Changes to a minibinder against a cyanobacterial putative acetyltransferase

The target was a putative acetyltransferase from Cyanophyceae, possibly a single domain of it.

Target sequence: MIEIKSIQLHQSEEVKHLIFAVCNEIFQVSEEVIRRFDTMSDIDDMHSYYFNNGGTFLVLMDERKVVGSGAIRRLNNDICELKRMWFIKKYRGQGLANQMVQLLLDFARKTGYKKVRLDLLDEQKQTQALKFYKRLGFYAIAPYNDSFCTVFMEKIL

Starting binder sequence: MKEYRFLLSILKRRFPDIPERILEIFVKKLVGMPVSEEEEEELKDYLRRNPKVAKQFARIVYQ

A model of the two together, with the target as the first chain:
Amino acid sequence: MIEIKSIQLHQSEEVKHLIFAVCNEIFQVSEEVIRRFDTMSDIDDMHSYYFNNGGTFLVLMDERKVVGSGAIRRLNNDICELKRMWFIKKYRGQGLANQMVQLLLDFARKTGYKKVRLDLLDEQKQTQALKFYKRLGFYAIAPYNDSFCTVFMEKIL
Amino acid sequence: MKEYRFLLSILKRRFPDIPERILEIFVKKLVGMPVSEEEEEELKDYLRRNPKVAKQFARIVYQ
Repeated sequence: MIEIKSIQLHQSEEVKHLIFAVCNEIFQVSEEVIRRFDTMSDIDDMHSYYFNNGGTFLVLMDERKVVGSGAIRRLNNDICELKRMWFIKKYRGQGLANQMVQLLLDFARKTGYKKVRLDLLDEQKQTQALKFYKRLGFYAIAPYNDSFCTVFMEKIL
Repeated sequence: MKEYRFLLSILKRRFPDIPERILEIFVKKLVGMPVSEEEEEELKDYLRRNPKVAKQFARIVYQ
């Protein structure tokens, strides 16, 4: 049974492991190095970063296993950020990322945001993600945060 | 070494105005490679002169 559900707090460690595994696969960067530029403090305190701050955090479930994620975080009253979009390889290319994004965009619209932004670390390693977001109407913008990401995009809701 | 080369290429694209030498030292620290006292001081001197860059890298440099 494949389902998209709101994250439960006890799933936080499983989501971190998902992120480490997928980032290692895509970028060939170890967990140790990832921890040096991604504290994952948003996952450690989801109420402050998401649920009590105009956001949400969804997981893709296969039976009882977390196999994907996606989230909306507030940047200000008009702009939110699409974050933590990661999927285990065998769950890619089946429209599941699109289902996740549509739910998150619907949430963003209902919450009152006018724009959604995202960043990607490396367009060369994330070519499929870039094509996916372009197809959804995201366009390139200048950097809007202090991360090491090299691609920044925005969509009008 | 793969991590080093990858992250250096990322940082060069993200921060084209920062000298490559400074980015090399940053990436060595990020991936856990040895950094000499001379390199460490060179990086610290640069960040003192460039507070915007220091703010951007604070998580890595000032942890």

All structures and binding outcomes here came from prediction, and none was measured.

Step 1 made K2E and R14M in the starting binder, the first parent sequence. Together they likely disfavored complex formation strongly, and the variant could not be placed reliably on the target. Both sites were in helix 1, where K2 had only grazed target Q28. R14 had packed against target P143, F148 and F152 and hydrogen bonded to the backbone of N145, S147 and C149. Methionine cannot donate such bonds, making R14M the likelier cause. The parent stayed.

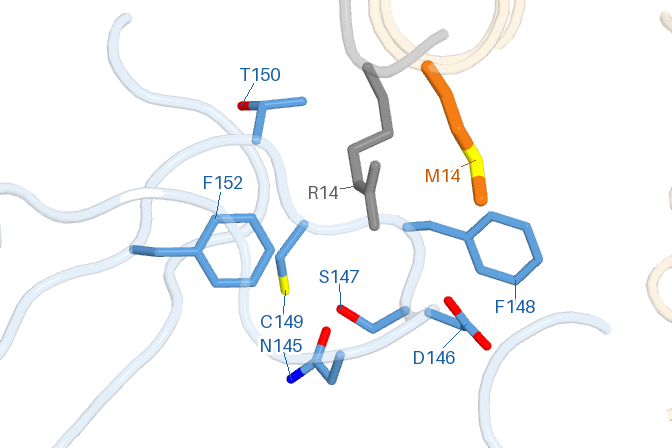
R14M beside target N145 to T150 and F152, with the old side chain gray, the new one orange and target residues blue. Dashes in these pictures mark polar contacts in a single prediction; some don't hold up in repeat predictions, and the text doesn't count them.

Step 2 introduced K2H and, in helix 4, K52R. With both made, binding was likely to be better. Neither new side chain touched the target consistently. Elsewhere, binder Q56 gained a hydrogen bond to target D146 and I60 settled against target F37, while K29 lost its backbone bond to target R36. The contacts offered no direct explanation for the gain. This variant became the parent sequence.

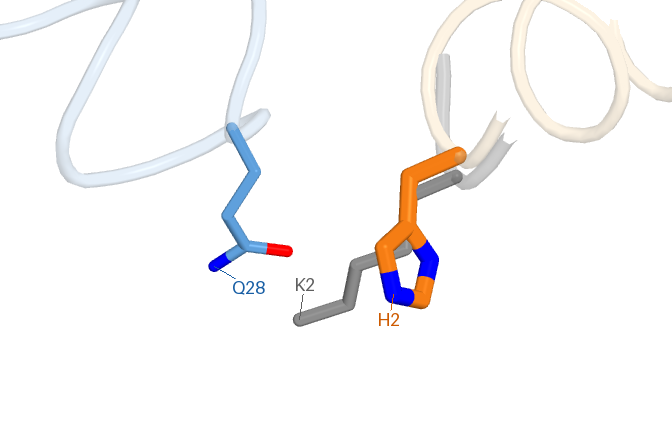
K2H beside target Q28.

Step 3 combined R14L, G32A and V61L. Engagement with the target likely faded sharply, and no dependable pose emerged. Binder G32, in a loop, and V61, in helix 4, had merely brushed target R36. Leucine at 14 offered nonpolar surface but nothing to replace arginine's bonds to the target backbone, which was plausibly the main cost. All three changes were dropped.

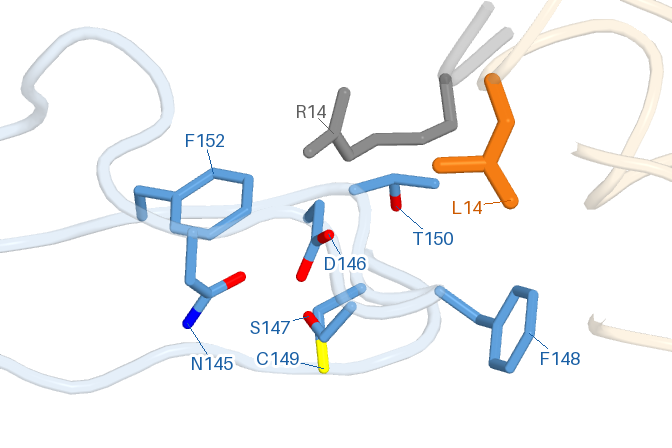
R14L beside target N145 to T150 and F152.

Step 4 paired R13H with G32E. Predicted binding was far worse than that of the parent sequence. R13, in helix 1, had formed a salt bridge with target D122, whereas the shorter, mostly neutral histidine rested on target T150. The new glutamate made a salt bridge with target R36 but also lay near the like charge of the target's own E32. Binder Q56 lost target D146, and I60 lost target F37. The new charge pair apparently could not offset these costs, and the parent was retained.

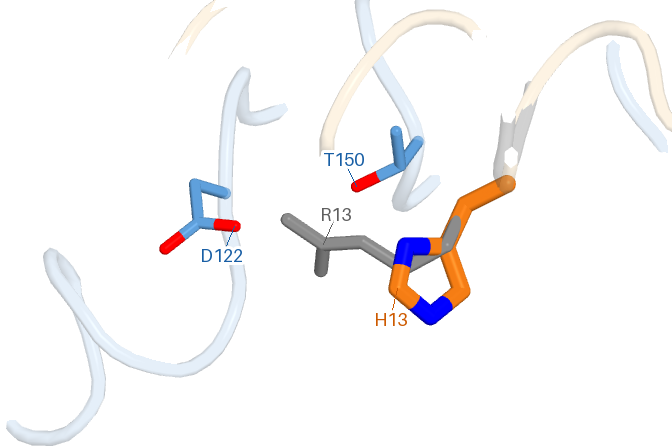
R13H beside target D122 and T150.

Step 5 compared L7M plus Q56I with the parent, and the prediction came out better. In helix 1, L7 had hardly reached target V33 and F37, while the longer, flexible methionine packed on F37. Binder L30 picked up the same ring. Isoleucine at 56 gave up the hydrogen bond to target D146 but still lay against it. Fuller nonpolar cover of F37 may have supplied the gain, though neither change was tried alone. Both were carried forward.

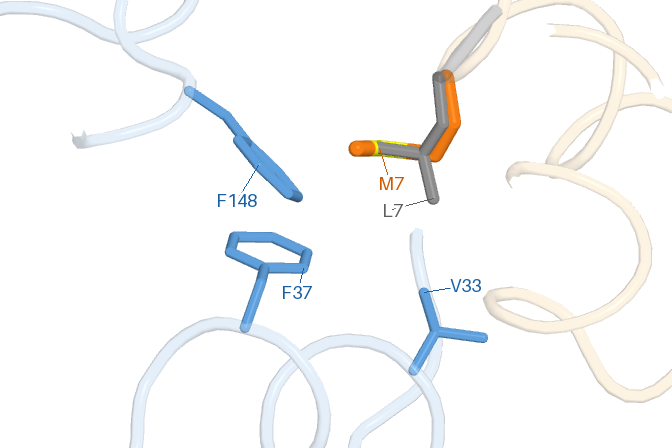
L7M beside target V33, F37 and F148.

Step 6 made F6Y and L11Q, both in helix 1. They probably left the binder holding the target less tightly. F6 had sat among target F27, V29, L121, D122 and K125. Tyrosine added a hydrogen bond to D122 but lost L121. Glutamine kept leucine's packing on target F148 and bonded to its backbone. Binder R59 gained a bond to the backbone of target F37, but I10 lost target F148 and T150, and L30 lost its bond to target R36. The added polar groups seemed to come at the expense of packing. Neither change was kept.

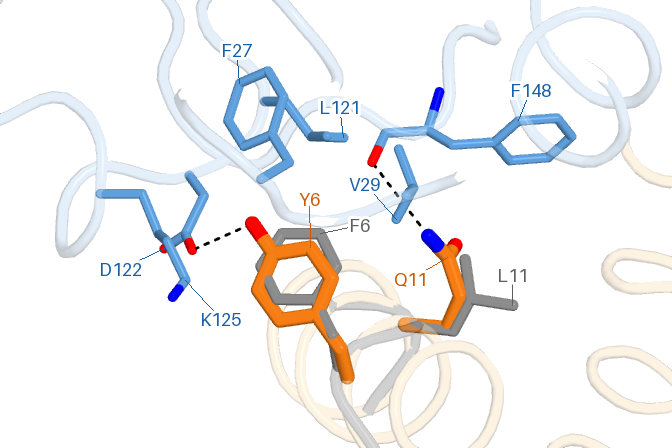
F6Y and L11Q beside target F27, V29, L121, D122, K125 and F148.

Step 7 introduced E3R and F15D. The pair likely worked heavily against complex formation, and the prediction settled on no trustworthy pose. E3, in helix 1, had lain against target V29 and V33 and hydrogen bonded to the side chain and backbone of S30. F15, in the loop after that helix, had packed on target F148. Either reversing the charge beside S30 or putting a carboxylate against an aromatic ring could have been responsible. The parent was unchanged.

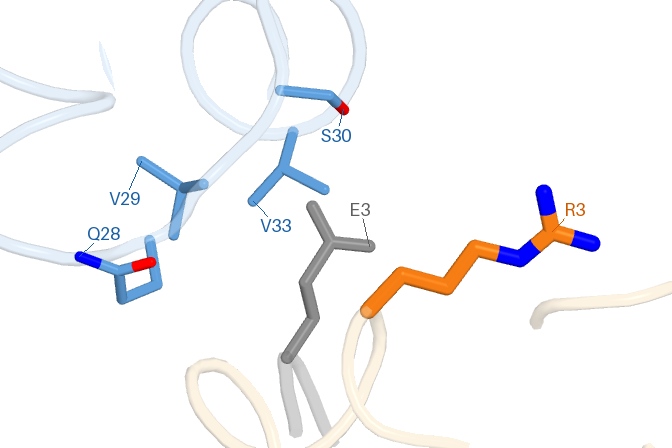
E3R beside target Q28, V29, S30 and V33.

Step 8 brought together E3H, L11F and F26Y. With these in place, binding was likely to be much poorer. Histidine kept the packing on target V29 and V33 but made neither bond to S30. F11 still touched target F148, while position 26, in helix 2, lost that ring as tyrosine. Binder H2 lost the backbone bonds it made in the parent to target F27 and Q28, and L30 stopped packing on target R36. As in step 7, losing glutamate's hold on S30 may have mattered. The variant was set aside.

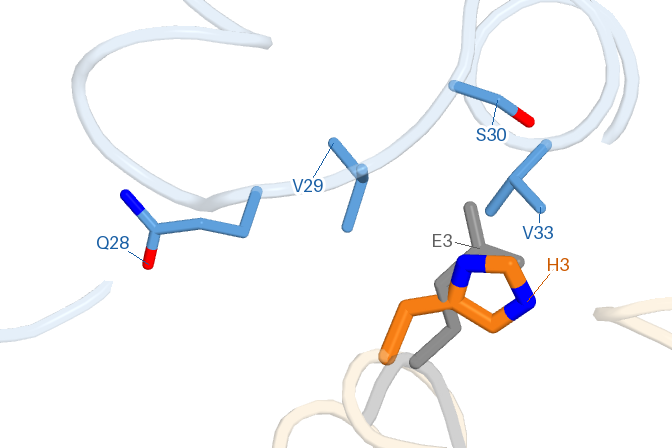
E3H beside target Q28, V29, S30 and V33.

Step 9 made L11P and K29L. The variant's engagement with the target likely weakened greatly. Position 11 still packed on target F148, and position 29, in helix 2, still only skimmed target R36. However, binder H2 lost its bonds to target F27 and Q28, and I10 lost target D122. Proline lacks the backbone NH that a helix needs, so it may have distorted helix 1 and moved these residues. The parent stood.

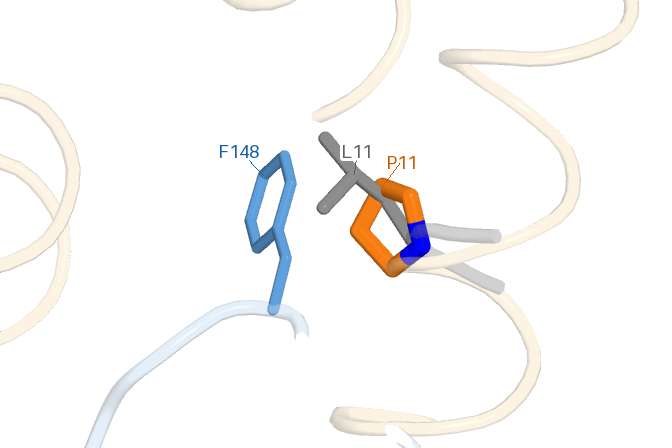
L11P beside target F148.

Step 10 paired R14K with F15Y. Expected binding fell far below that of the parent sequence. Lysine kept the charge and the bonds to the backbone of target S147 and C149, but lost the N145 bond and the packing on P143, F148, T150 and F152. Y15 left F148 and just grazed target D146. Binder I10 lost target D122 and T150, and F26 lost F148. This suggested that the site favored arginine's broad, flat guanidinium over charge alone, although F15Y may have contributed. Both changes were discarded.

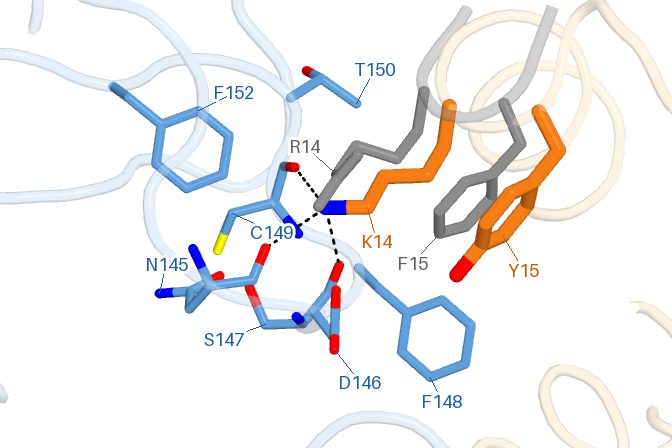
R14K and F15Y beside target N145 to T150 and F152.

Step 11 set L11V, R14I and I56L against the parent, and the prediction was far worse, with no credible pose. Position 56 had packed on target D146, and position 11 on F148. Valine and isoleucine branch close to the backbone and suit helices less well than the residues they replaced, and isoleucine could not supply R14's hydrogen bonds. Those two changes seemed likelier causes than the mild swap at 56. None was kept.

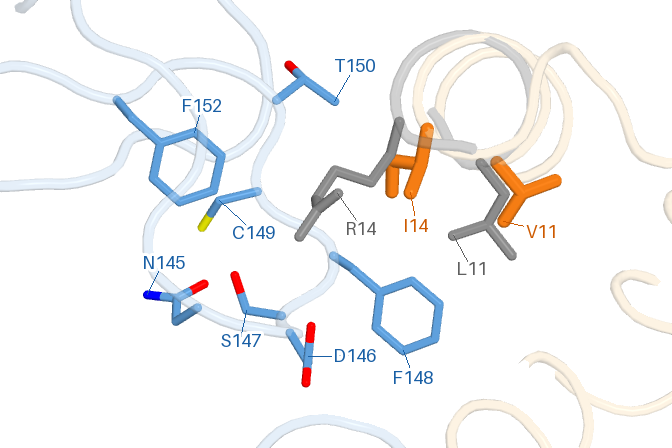
R14I and L11V beside target N145 to T150 and F152.

Step 12 combined H2Y, F26L and V31A. These probably left the binder gripping the target more tightly. H2 had bonded to the backbone of target F27 and Q28. Tyrosine kept the F27 bond and the packing on Q28, and now hydrogen bonded to the side chains of Q28 and K125. In helix 2, L26 let go of target F148 and A31 barely reached target V33, which binder L30 now covered. Tyrosine's longer reach was a plausible source of the gain, but the trimmed side chains may also have eased the fit. This became the parent sequence.

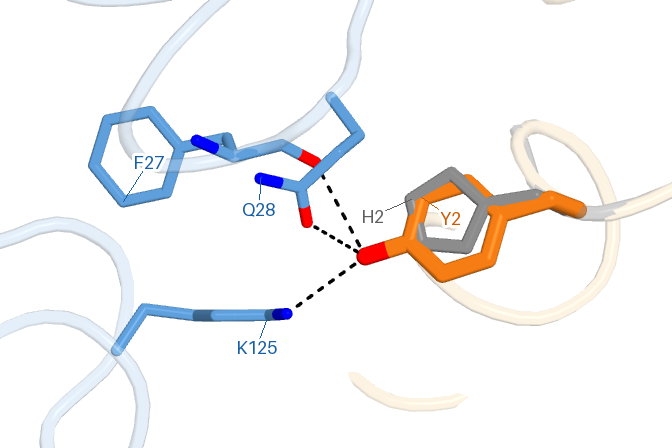
H2Y beside target F27, Q28 and K125.

Step 13 introduced F6R and K29W. They likely disfavored complex formation by a wide margin, and no reliable pose was found. Binder K29 had been marginal, just touching target R36. Arginine at 6 would put a positive charge where a ring had lain on target F27, V29 and L121, close to K125. That mismatch was the more obvious explanation, though tryptophan's bulk could not be excluded. The parent stayed.

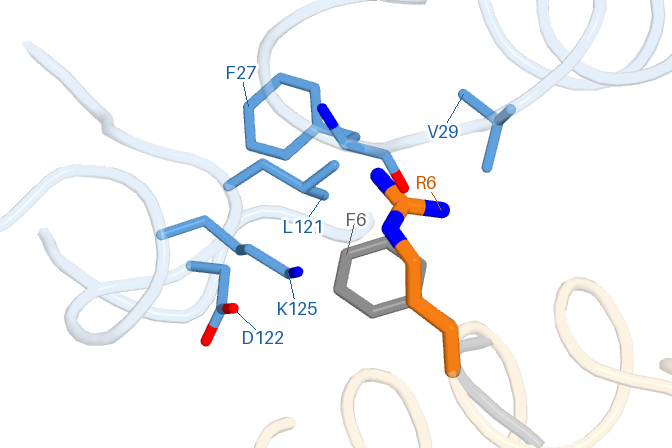
F6R, with the variant laid onto the earlier design's pose, beside target F27, V29, L121, D122 and K125.

Step 14 made I10F and R14K. With both present, binding was likely to be far poorer, and the binder's placement was uncertain. I10, in helix 1, had fitted among target L121, D122, F148 and T150, where a rigid ring may have been too large. Lysine at 14 had already accompanied lost packing in step 10, so the effect of I10F itself remained unclear. Neither was carried forward.

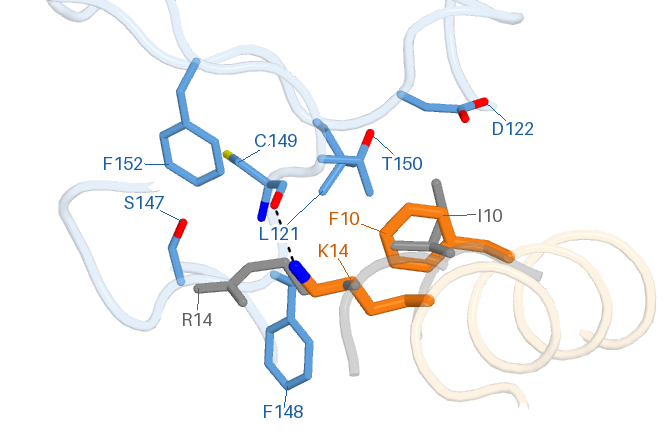
R14K and I10F beside target L121, D122, S147 to T150 and F152.

Step 15 paired F15I with I60W. Engagement with the target likely dropped steeply. Isoleucine at 15 lost target F148, while tryptophan at 60, in helix 4, reached that ring and kept the contact with target R36. Binder E3, R13 and K55 gained packing on target V33, T150 and D146 respectively, but F6 lost target K125 and L30 stopped packing on target V33 and R36. The large indole may have shifted the binder, and it apparently did not stand in for F15. The parent was retained.

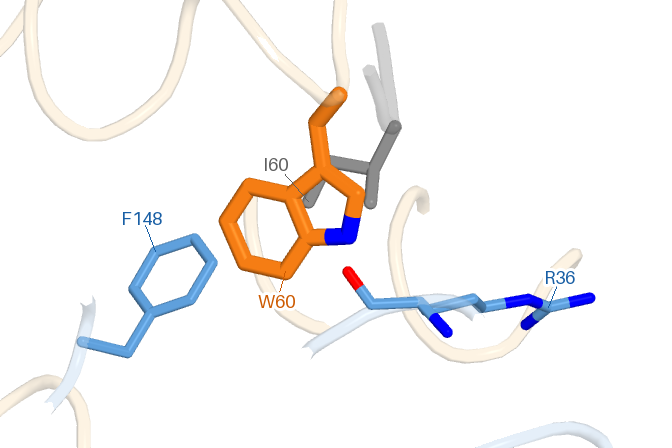
I60W beside target R36 and F148.

Step 16 brought in I10H, A31Q and I60Y. Modelled binding was much worse than that of the parent sequence, with no convincing pose. Histidine put a polar ring where isoleucine had packed between target L121 and F148. Glutamine added bulk near target V33 and R36, and tyrosine enlarged a side chain resting on R36. Crowding or poorer nonpolar packing could have explained the result, but the changes could not be separated. All were dropped.

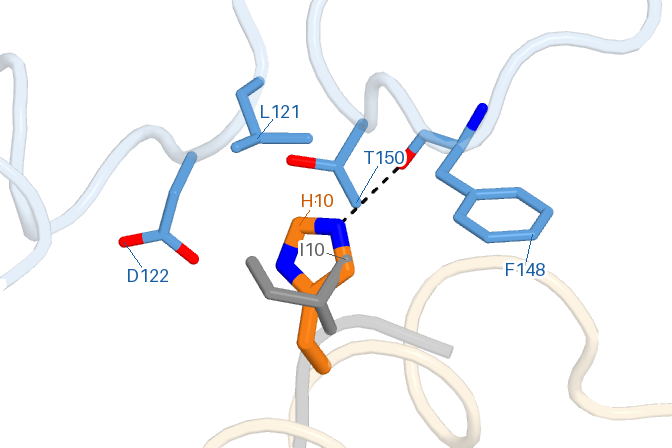
I10H beside target L121, D122, F148 and T150.

Step 17 compared I60M plus Q63H with the parent and returned a worse prediction. Methionine traded isoleucine's contact with target R36 for F37 and F148, and histidine at the binder's C terminus lost a faint contact with R36. Binder R59 lost its bond to the backbone of target R35 and its packing on T39, and L30 lost target V33. Helix 4 seemed to have given up more than it gained. The parent stood.

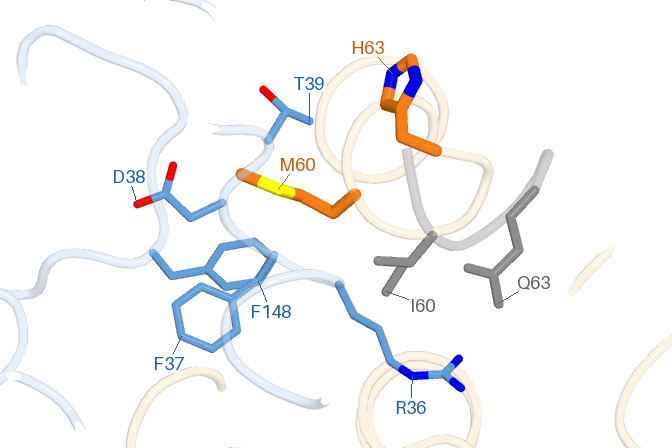
I60M and Q63H, with the old binder laid onto the new pose, beside target R36 to T39 and F148.

Step 18 made F6L and Q63E. The binder probably held the target less tightly as a result. Leucine kept target F27 and K125 but no longer reached V29, L121 or D122. Binder I10 also lost target F148 and T150, and L30 lost target V33. Glutamate, like the glutamine before it, scarcely touched target R36. With tyrosine and arginine also having appeared in poorer variants, position 6 seemed to favor a ring without polar groups. Neither change was kept.

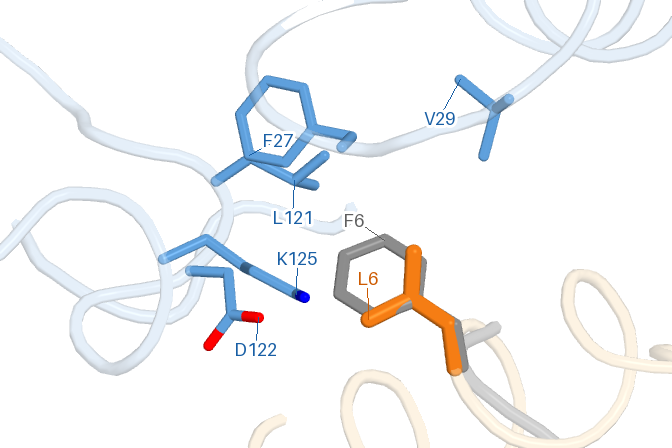
F6L beside target F27, V29, L121, D122 and K125.

Step 19 combined L11A, R14Y and L30K. They likely hindered complex formation severely, and the pose could not be established. Alanine shortened a side chain that had packed on target F148, and tyrosine could hardly reproduce arginine's bonds to the target backbone. L30, in helix 2, had covered target V33, R36 and F37, so lysine brought a charge onto nonpolar surface beside another positive residue. Any of these could have been costly, and the parent was unchanged.

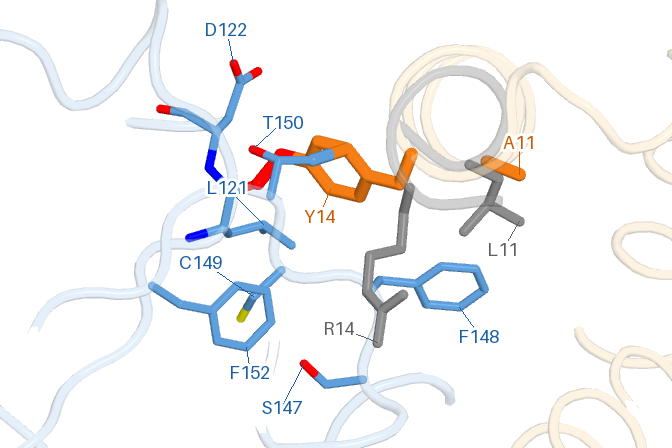
R14Y and L11A beside target L121, D122, S147 to T150 and F152.

The best design overall came from step 12 and differed from the start by K2Y, L7M, F26L, V31A, K52R and Q56I. It was predicted to bind far better than the starting binder, with a confidently modelled interface.

Final binder sequence: MYEYRFMLSILKRRFPDIPERILEILVKKLAGMPVSEEEEEELKDYLRRNPRVAKIFARIVYQ

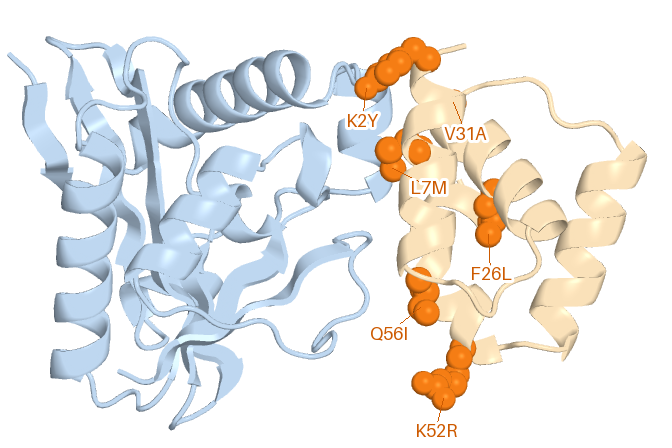
The whole final complex, with the target pale blue, the binder pale orange and side chains that differ from the start as orange spheres.

The predictions favored a binder anchored by helix 1, although changes always came in groups and single-position preferences remain inferences. Arginine at 14 had the most support: it bonded to the backbone of target N145, S147 and C149 while packing on the surrounding residues, and every variant lacking it fared far worse. Phenylalanine at 6 suited the patch formed by target F27, V29 and L121, while binder I10, L11, F15 and F57 gave target F148 nonpolar cover. The favored polar partners were tyrosine at 2 for target F27, Q28 and K125, glutamate at 3 for S30, and arginine at 13 for D122.

Around target V33 to T39, the predictions favored moderately sized nonpolar side chains at binder positions 7, 30 and 60, with R59 bonding to the backbone of target R35. Isoleucine served at 56 without a hydrogen bond to target D146. The predictions argued against replacing R14, even with lysine, and against proline in helix 1, charges on the nonpolar patches, larger rings at 10 or 60, and new polar contacts gained at the expense of existing packing.